Nanobody interface replacements against a DUF6894 protein

The target was a DUF6894 domain-containing protein from Hyphomicrobiales, possibly a single domain of it: MGIHYFHCTDGHSLVVDRRGRVARSKRQVEGVATLVAADLMRSAPPTVEWDGWVVSVQDRKGYLVEVVPFPAGRA

The starting nanobody (VHH) was: QVQLAETGGGLVQPGGARTLSCAASESISSFIFMGWYRQAPGKPRELVAEIYRAGVAMYGDSLKGRFTISRDNAANTVNLQMNNLAPEDTALYYCNAKRLVRGEIEDYWGQGTQVTVSS

In silico complex, binder last:
């Protein structure tokens, strides 16, 4: 496993992860993605709707590794 | 480069059903989102349904639970089942796929398939 980038998007808006983090397993990828999503939700104005947002996890070559939905709020 | 091909459109009677299918020239697992949009004459294009890699689906507000999106990984297609169709569902239905490339969201669109619900 190597460096992964945890970009957040709803298909229209994009929050780019320029830093990345080394992840060693699928479970670690999912855990980091969950933390990234929570951190973004916590830092945003309370009026932001997070329906449809996911963490798009990419490797250093840009290949899609995993897609992790933001924690359910309003489905 | 990326090619999306819609099938399943046509004329249907009110109350009828249709299944649209979108075939992709690349593995559907390479896209963050795939889905269906529609556009009726004189109206903006609107989201019908989209599904992401984990299989979770999201639907446009106006659909009233009549439509179901699904993935078929073996056929490499994304399908939209439409039930209880009404004249307001008449539109050009587009397949869409989204991917991140170089820090930007890239959209890929099919040419669309017409669904016409007779009045």
């Amino acid at each position: 496993m190597g460096i992964h980038y945890f970009h957040c998007t709803d298909g229209h808006s994009l929050v780019v992860d320029r830093r990345g983090r080394v992840a060693r397993s699928k479970r670690q990828v999912e855990g980091v993605a969950t933390l990234v999503a929570a951190d973004l939700m916590r830092s945003a104005p309370p009026t932001v709707e997070w329906d449809g947002w996911v963490v798009s996890v990419q490797d250093r070559k840009g290949y899609l590794v995993e897609v992790v939905p933001f924690p359910a709020g309003r489905a | 480069q990326v090619q999306l091909a819609e099938t399943g459109g046509g004329l249907v009677q009110p109350g009828g059903a249709r299944t649209l299918s979108c075939a992709a020239s690349e593995s559907i697992s390479s896209f963050i989102f795939m889905g269906w949009y529609r556009q009726a004459p004189g109206k903006p294009r609107e989201l019908v349904a989209e599904i992401y890699r984990a299989g979770v689906a999201m639907y446009g507000d106006s659909l009233k639970g009549r439509f179901t999106i699904s993935r078929d990984n073996a056929a490499n297609t994304v399908n939209l089942q439409m039930n209880n169709l009404a004249p307001e569902d008449t539109a050009l239905y587009y397949c869409n796929a989204k991917r991140l490339v170089r820090g930007e969201i890239e959209d890929y669109w099919g040419q669309g398939t017409q669904v016409t619900v007779s009045s």

All structures and binding outcomes here were predicted by computation, and none came from an assay. Numbering is sequential along each chain and follows no antibody scheme.

The site combined target strand residues, including H7, T9, V54, S56, Q58 and V67, with loop residues such as D10, G11, H12, L14, G52 and L64. The starting binder met it with I32 and F33 in CDR1, Y52, R53 and M58 in CDR2, and K98, L100 and I105 in CDR3. Each design was made from the current lead, initially the starting nanobody, and compared with it.

Variant I105T behaved in the predictions as a severely compromised binder. In CDR3, I105 had rested against target loop residues G11, H12 and L14, and with threonine the binder could not be placed reliably. Threonine is shorter and more polar, so it probably supplied too little hydrophobic surface for this loop.

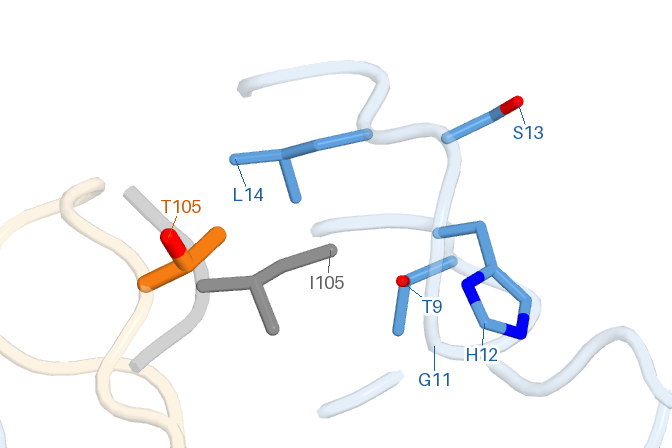
I105T overlaid on the earlier pose, with the old side chain in gray, the new one in orange and target T9, G11, H12, S13 and L14 in blue. These views use one predicted model apiece and draw its polar contacts as dashes; the text counts only contacts that most of the models share.

Judged against the current lead, V101R conferred greatly diminished predicted binding. V101 in CDR3 had made no consistent contact with the target, and the arginine variant had no dependable binding orientation, so the contacts did not explain the loss.

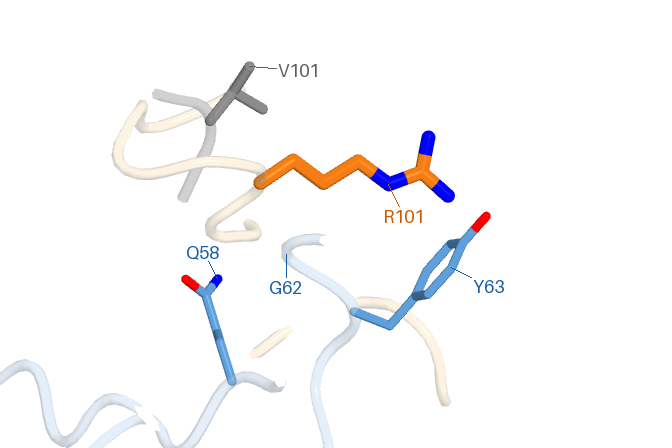
V101R overlaid on the earlier pose, with target Q58, G62 and Y63.

The computed effect of I32W on binding was strongly detrimental. I32 in CDR1 had sat against target S56, L64 and V67, whereas tryptophan gave no convincing complex. The indole ring may have been too bulky for the space over the strands.

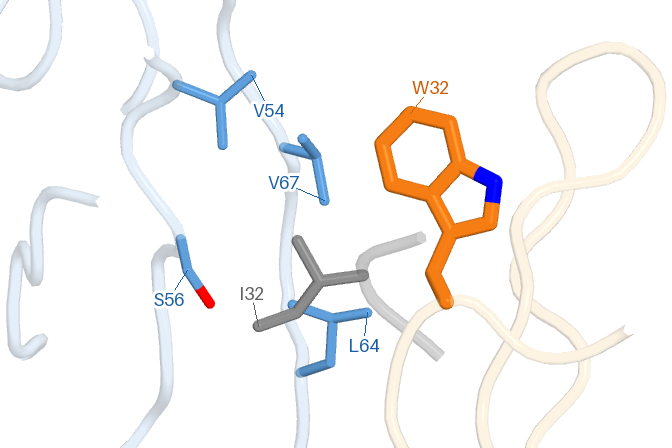
I32W beside target V54, S56, L64 and V67.

With K98Y in place, the binder was expected to bind far worse. K98 in CDR3 had lain against target G11, and the tyrosine variant found no settled position. A flexible lysine can bend along exposed glycine backbone, which a rigid ring perhaps could not do.

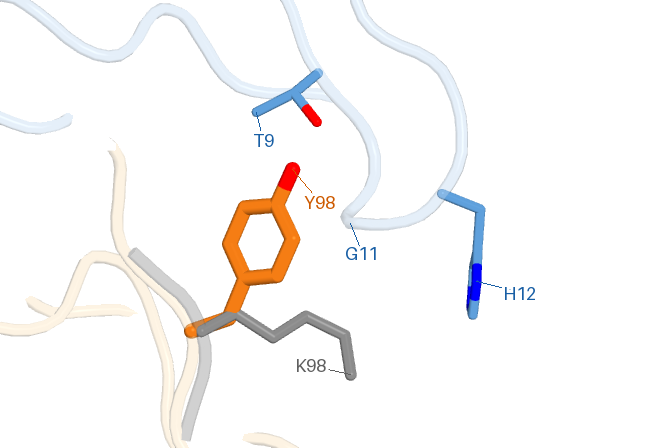
K98Y overlaid on the earlier pose, with target T9, G11 and H12.

Variant F33S+A54V was modelled as a badly compromised binder. F33 in CDR1 had covered target T9, D10, G11 and V54, while A54 in CDR2 only grazed target V67. No trustworthy complex remained. Losing the phenyl ring seemed the likelier cause, but this design did not separate the replacements.

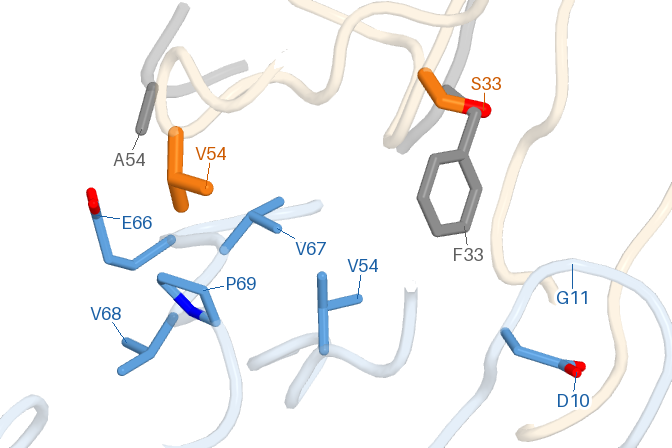
F33S+A54V overlaid on the earlier pose, with target residues including D10, G11, V54 and V67.

Relative to the current lead, S29Q+L100Q sharply reduced predicted binding. S29 in CDR1 had merely brushed target L64, but L100 in CDR3 had contacted target H7, L14 and Q58, with a hydrogen bond from its backbone to Q58. The variant's placement was uncertain. A polar amide may have suited the patch around target L14 poorly, although S29Q could have contributed.

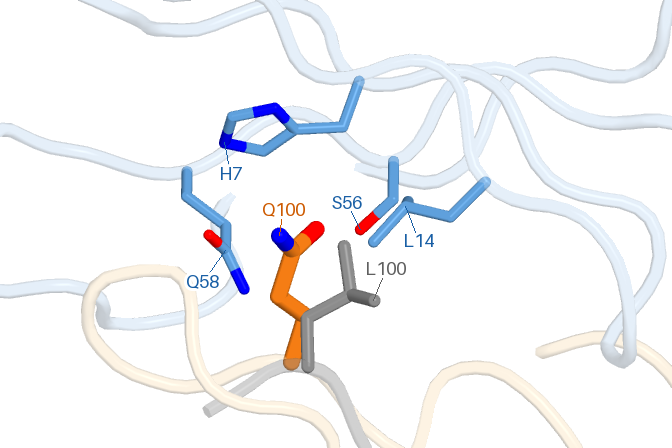
L100Q overlaid on the earlier pose, with target H7, L14, S56 and Q58.

The predicted effect of F33M was highly unfavorable. The ring's contacts with target T9, D10, G11 and V54 gave way to an unresolved binding mode. Methionine is also hydrophobic, which suggested that the flat, rigid shape of phenylalanine mattered here.

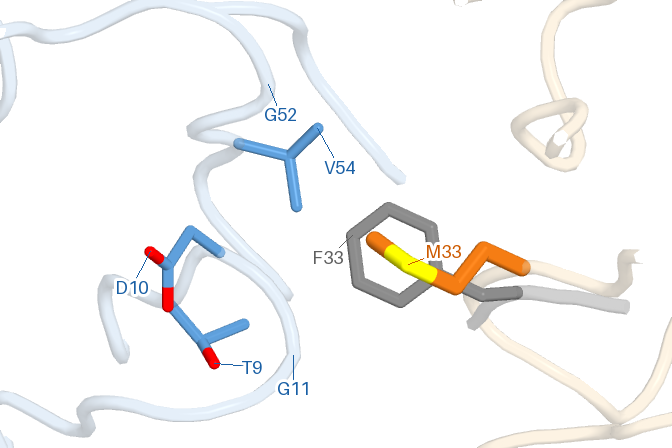
F33M beside target T9, D10, G11, G52 and V54.

Carrying Y52F+K98Y, the binder was predicted to bind much worse. Y52 in CDR2 had leaned on target V54, and K98 on target G11, but the variant could not be positioned with confidence. K98Y had been very damaging alone, so this said little about removing the Y52 hydroxyl.

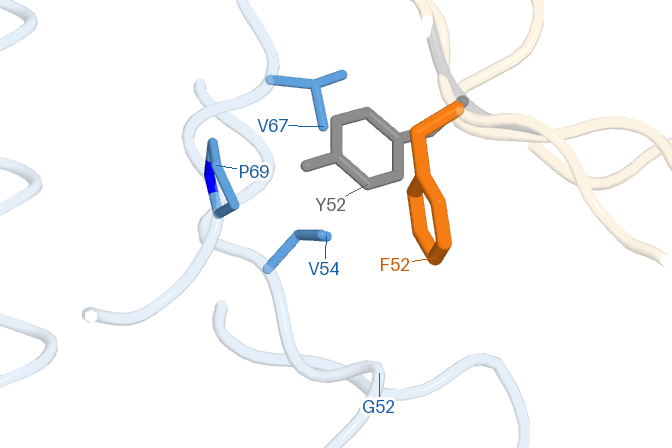
Y52F overlaid on the earlier pose, with target G52, V54, V67 and P69.

Variant R53Q behaved as an improved binder in the predictions and became the current lead. In CDR2, arginine had contacted target L64 and V67 and hydrogen bonded to the backbone of V65. Glutamine stayed against V67 and bonded to that residue's backbone instead. A shorter, neutral amide may have fitted this strand more comfortably than a long, charged side chain.

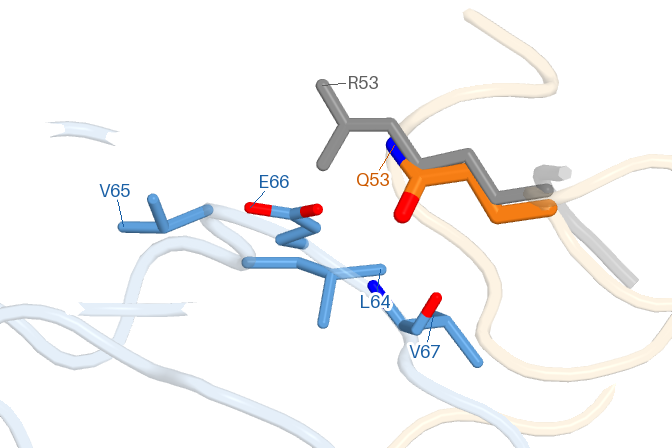
R53Q beside target L64, V65, E66 and V67.

Judged against that lead, L100I+G103N conferred improved predicted binding, and both CDR3 replacements were carried forward with R53Q. Isoleucine kept the contacts with target H7 and L14 and gained T9, while the contact and backbone hydrogen bond with Q58 dropped away. G103 had only skimmed target L14 and V16, whereas asparagine settled against V16. Branching closer to the backbone at 100 and adding a side chain at 103 could each have tightened the fit.

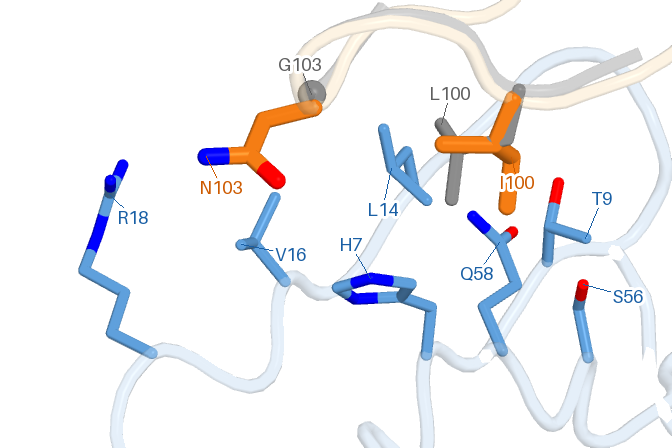
L100I+G103N beside target residues including H7, T9, L14, V16 and Q58.

The modelled effect of I100L+I105V was strongly detrimental. Leucine at 100 retained target H7 and L14 but traded T9 for Q58. Valine at 105 kept G11 and no longer reached H12 or L14. The complex was still defined, but CDR3 seemed to cover the target loop less well, and neither replacement was kept.

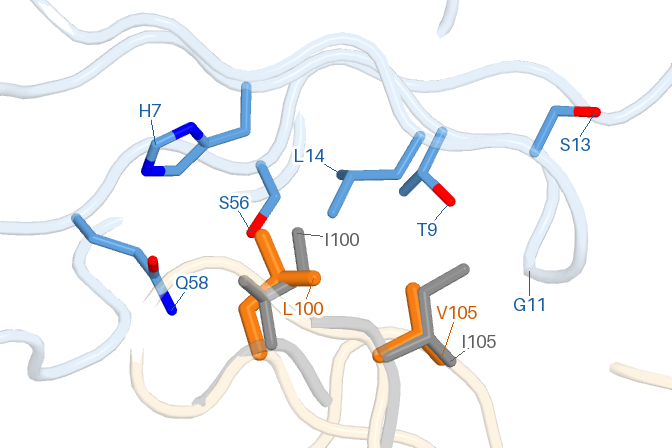
I100L+I105V beside target residues including H7, T9, G11, L14 and Q58.

With S30G+F33R in CDR1, the binder was expected to bind far more weakly. S30 had made only glancing contact with target L64, while F33 lay over D10, G11 and V54. No reliable arrangement emerged, despite the chance for arginine to pair with target D10. This fitted a need for the phenyl ring, though glycine could also have loosened the binder loop.

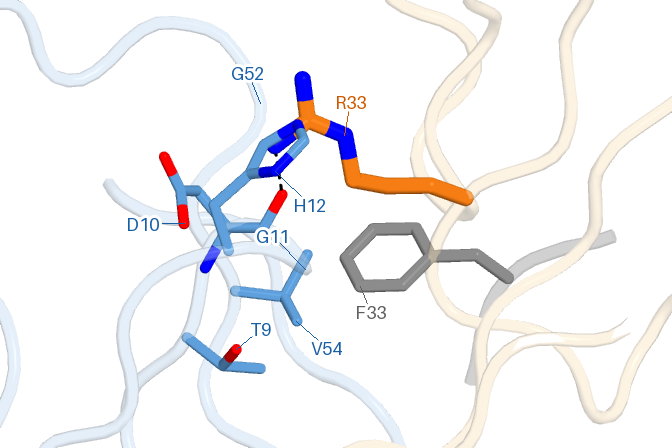
F33R beside target residues including D10, G11 and V54.

Variant A54I+I100Y came out of the calculations as a severely compromised binder. A54 had lightly touched target V67 and P69, and I100 had nestled against H7, T9 and L14. With both enlarged, the binder had no clear placement. Crowding at either position was a plausible cause.

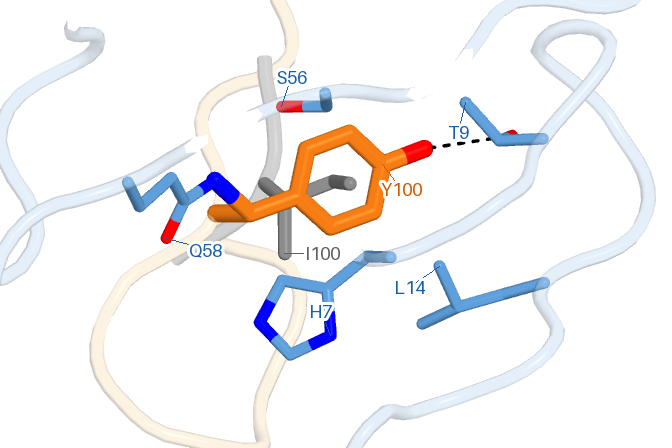
I100Y beside target H7, T9, L14, S56 and Q58.

Compared with the current lead, I105V alone diminished predicted binding. Valine again kept target G11 but lost H12 and L14, and the binder's I100 lost its contact with target T9. Isoleucine's extra carbon apparently supplied useful reach. The setback was smaller than with I100L+I105V, suggesting that isoleucine was preferable to leucine at 100, at least alongside V105.

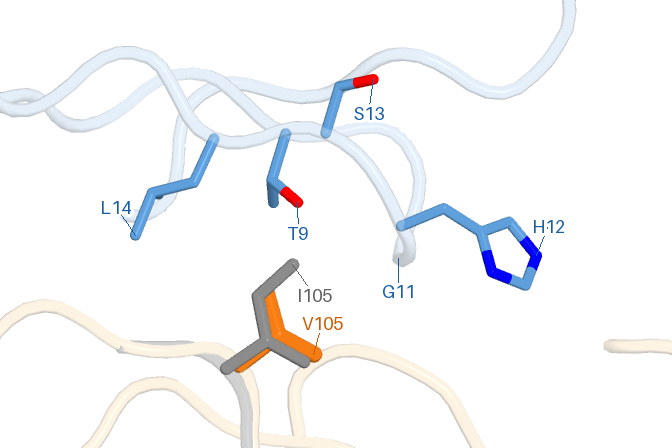
I105V beside target T9, G11, H12, S13 and L14.

The computed effect of I32T was favorable, and it joined the current lead. Threonine stayed against target S56 and V67, gave up L64 and formed a hydrogen bond to S56. It is branched like isoleucine but smaller, with a hydroxyl that probably suited the serine opposite. The gain came even though the binder's Q53 lost its hydrogen bond to the target V67 backbone and I100 lost contact with target T9.

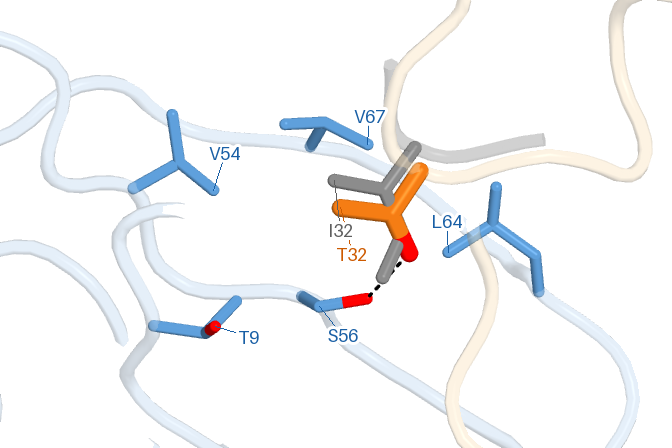
I32T beside target T9, V54, S56, L64 and V67.

With T32F+I105W in place, the binder was predicted to bind far worse. T32 had bonded to target S56 and touched V67, and I105 had fitted against G11, H12 and L14. The variant yielded no credible complex. Phenylalanine removed the hydroxyl, and either aromatic group may have been too large.

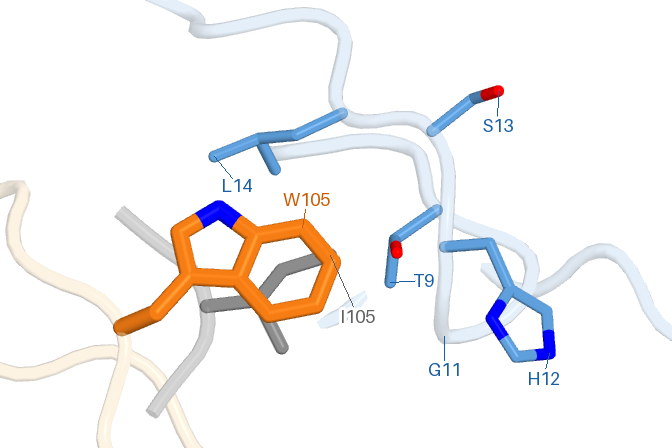
I105W overlaid on the earlier pose, with target residues including G11, H12 and L14.

Variant K98H was modelled as a greatly compromised binder. Lysine had lain against target G11, and histidine left the binding orientation undetermined. As with tyrosine, a ring replaced a flexible, charged chain, but the contacts did not show whether shape or charge mattered more.

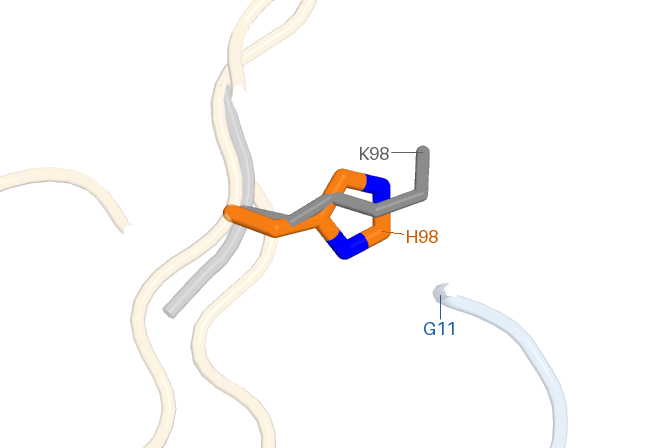
K98H beside target G11.

Judged against the current lead, S29H conferred essentially no change in predicted binding and was not kept. Serine and histidine both just brushed target L64, consistent with a CDR1 position on the rim of the interface.

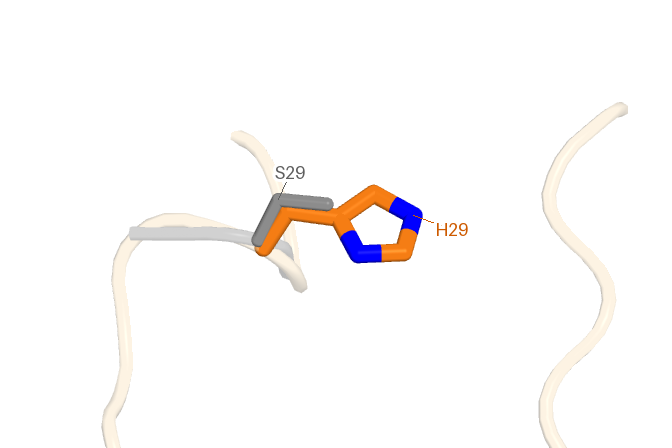
S29H, with no target residue near enough to be drawn.

The best design overall was I32T+R53Q+L100I+G103N, predicted to bind far better than the starting nanobody and with a confidently modelled interface: QVQLAETGGGLVQPGGARTLSCAASESISSFTFMGWYRQAPGKPRELVAEIYQAGVAMYGDSLKGRFTISRDNAANTVNLQMNNLAPEDTALYYCNAKRIVRNEIEDYWGQGTQVTVSS

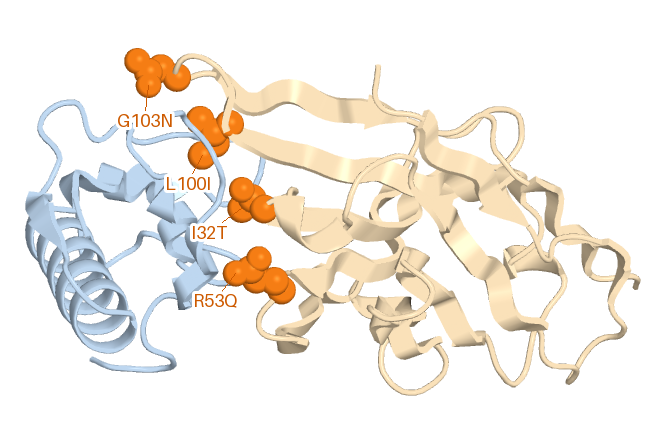
The final complex, with the target in pale blue, the binder in pale orange and the side chains that differ from the start as orange spheres.

Against this target, the predictions favored closely fitted hydrophobic side chains around the loop from D10 to L14. That meant phenylalanine at binder position 33 over target D10, G11 and V54, isoleucine at 105 reaching G11, H12 and L14, and isoleucine at 100 against H7 and L14. In the final complex, the I100 backbone also hydrogen bonded to target Q58. Lysine was preferred at 98 beside target G11. Binder N103 added contact with target V16, although its benefit was never isolated.

Along the strands, the predictions favored modest, neutral polar side chains: threonine at 32 bonding to target S56, and glutamine at 53 against V67. Binder Y52, against target V54, V67 and P69, and binder M58, against D51 and G52, completed the interface, though the first was never varied alone and the second never varied at all. The changes to avoid were losing the ring at 33, shortening 105, and putting tryptophan at 32, rings at 98 or arginine at 101. Aromatics at 100 or 105, phenylalanine at 32 and glutamine at 100 also looked unfavorable, but were seen only in combination with other replacements.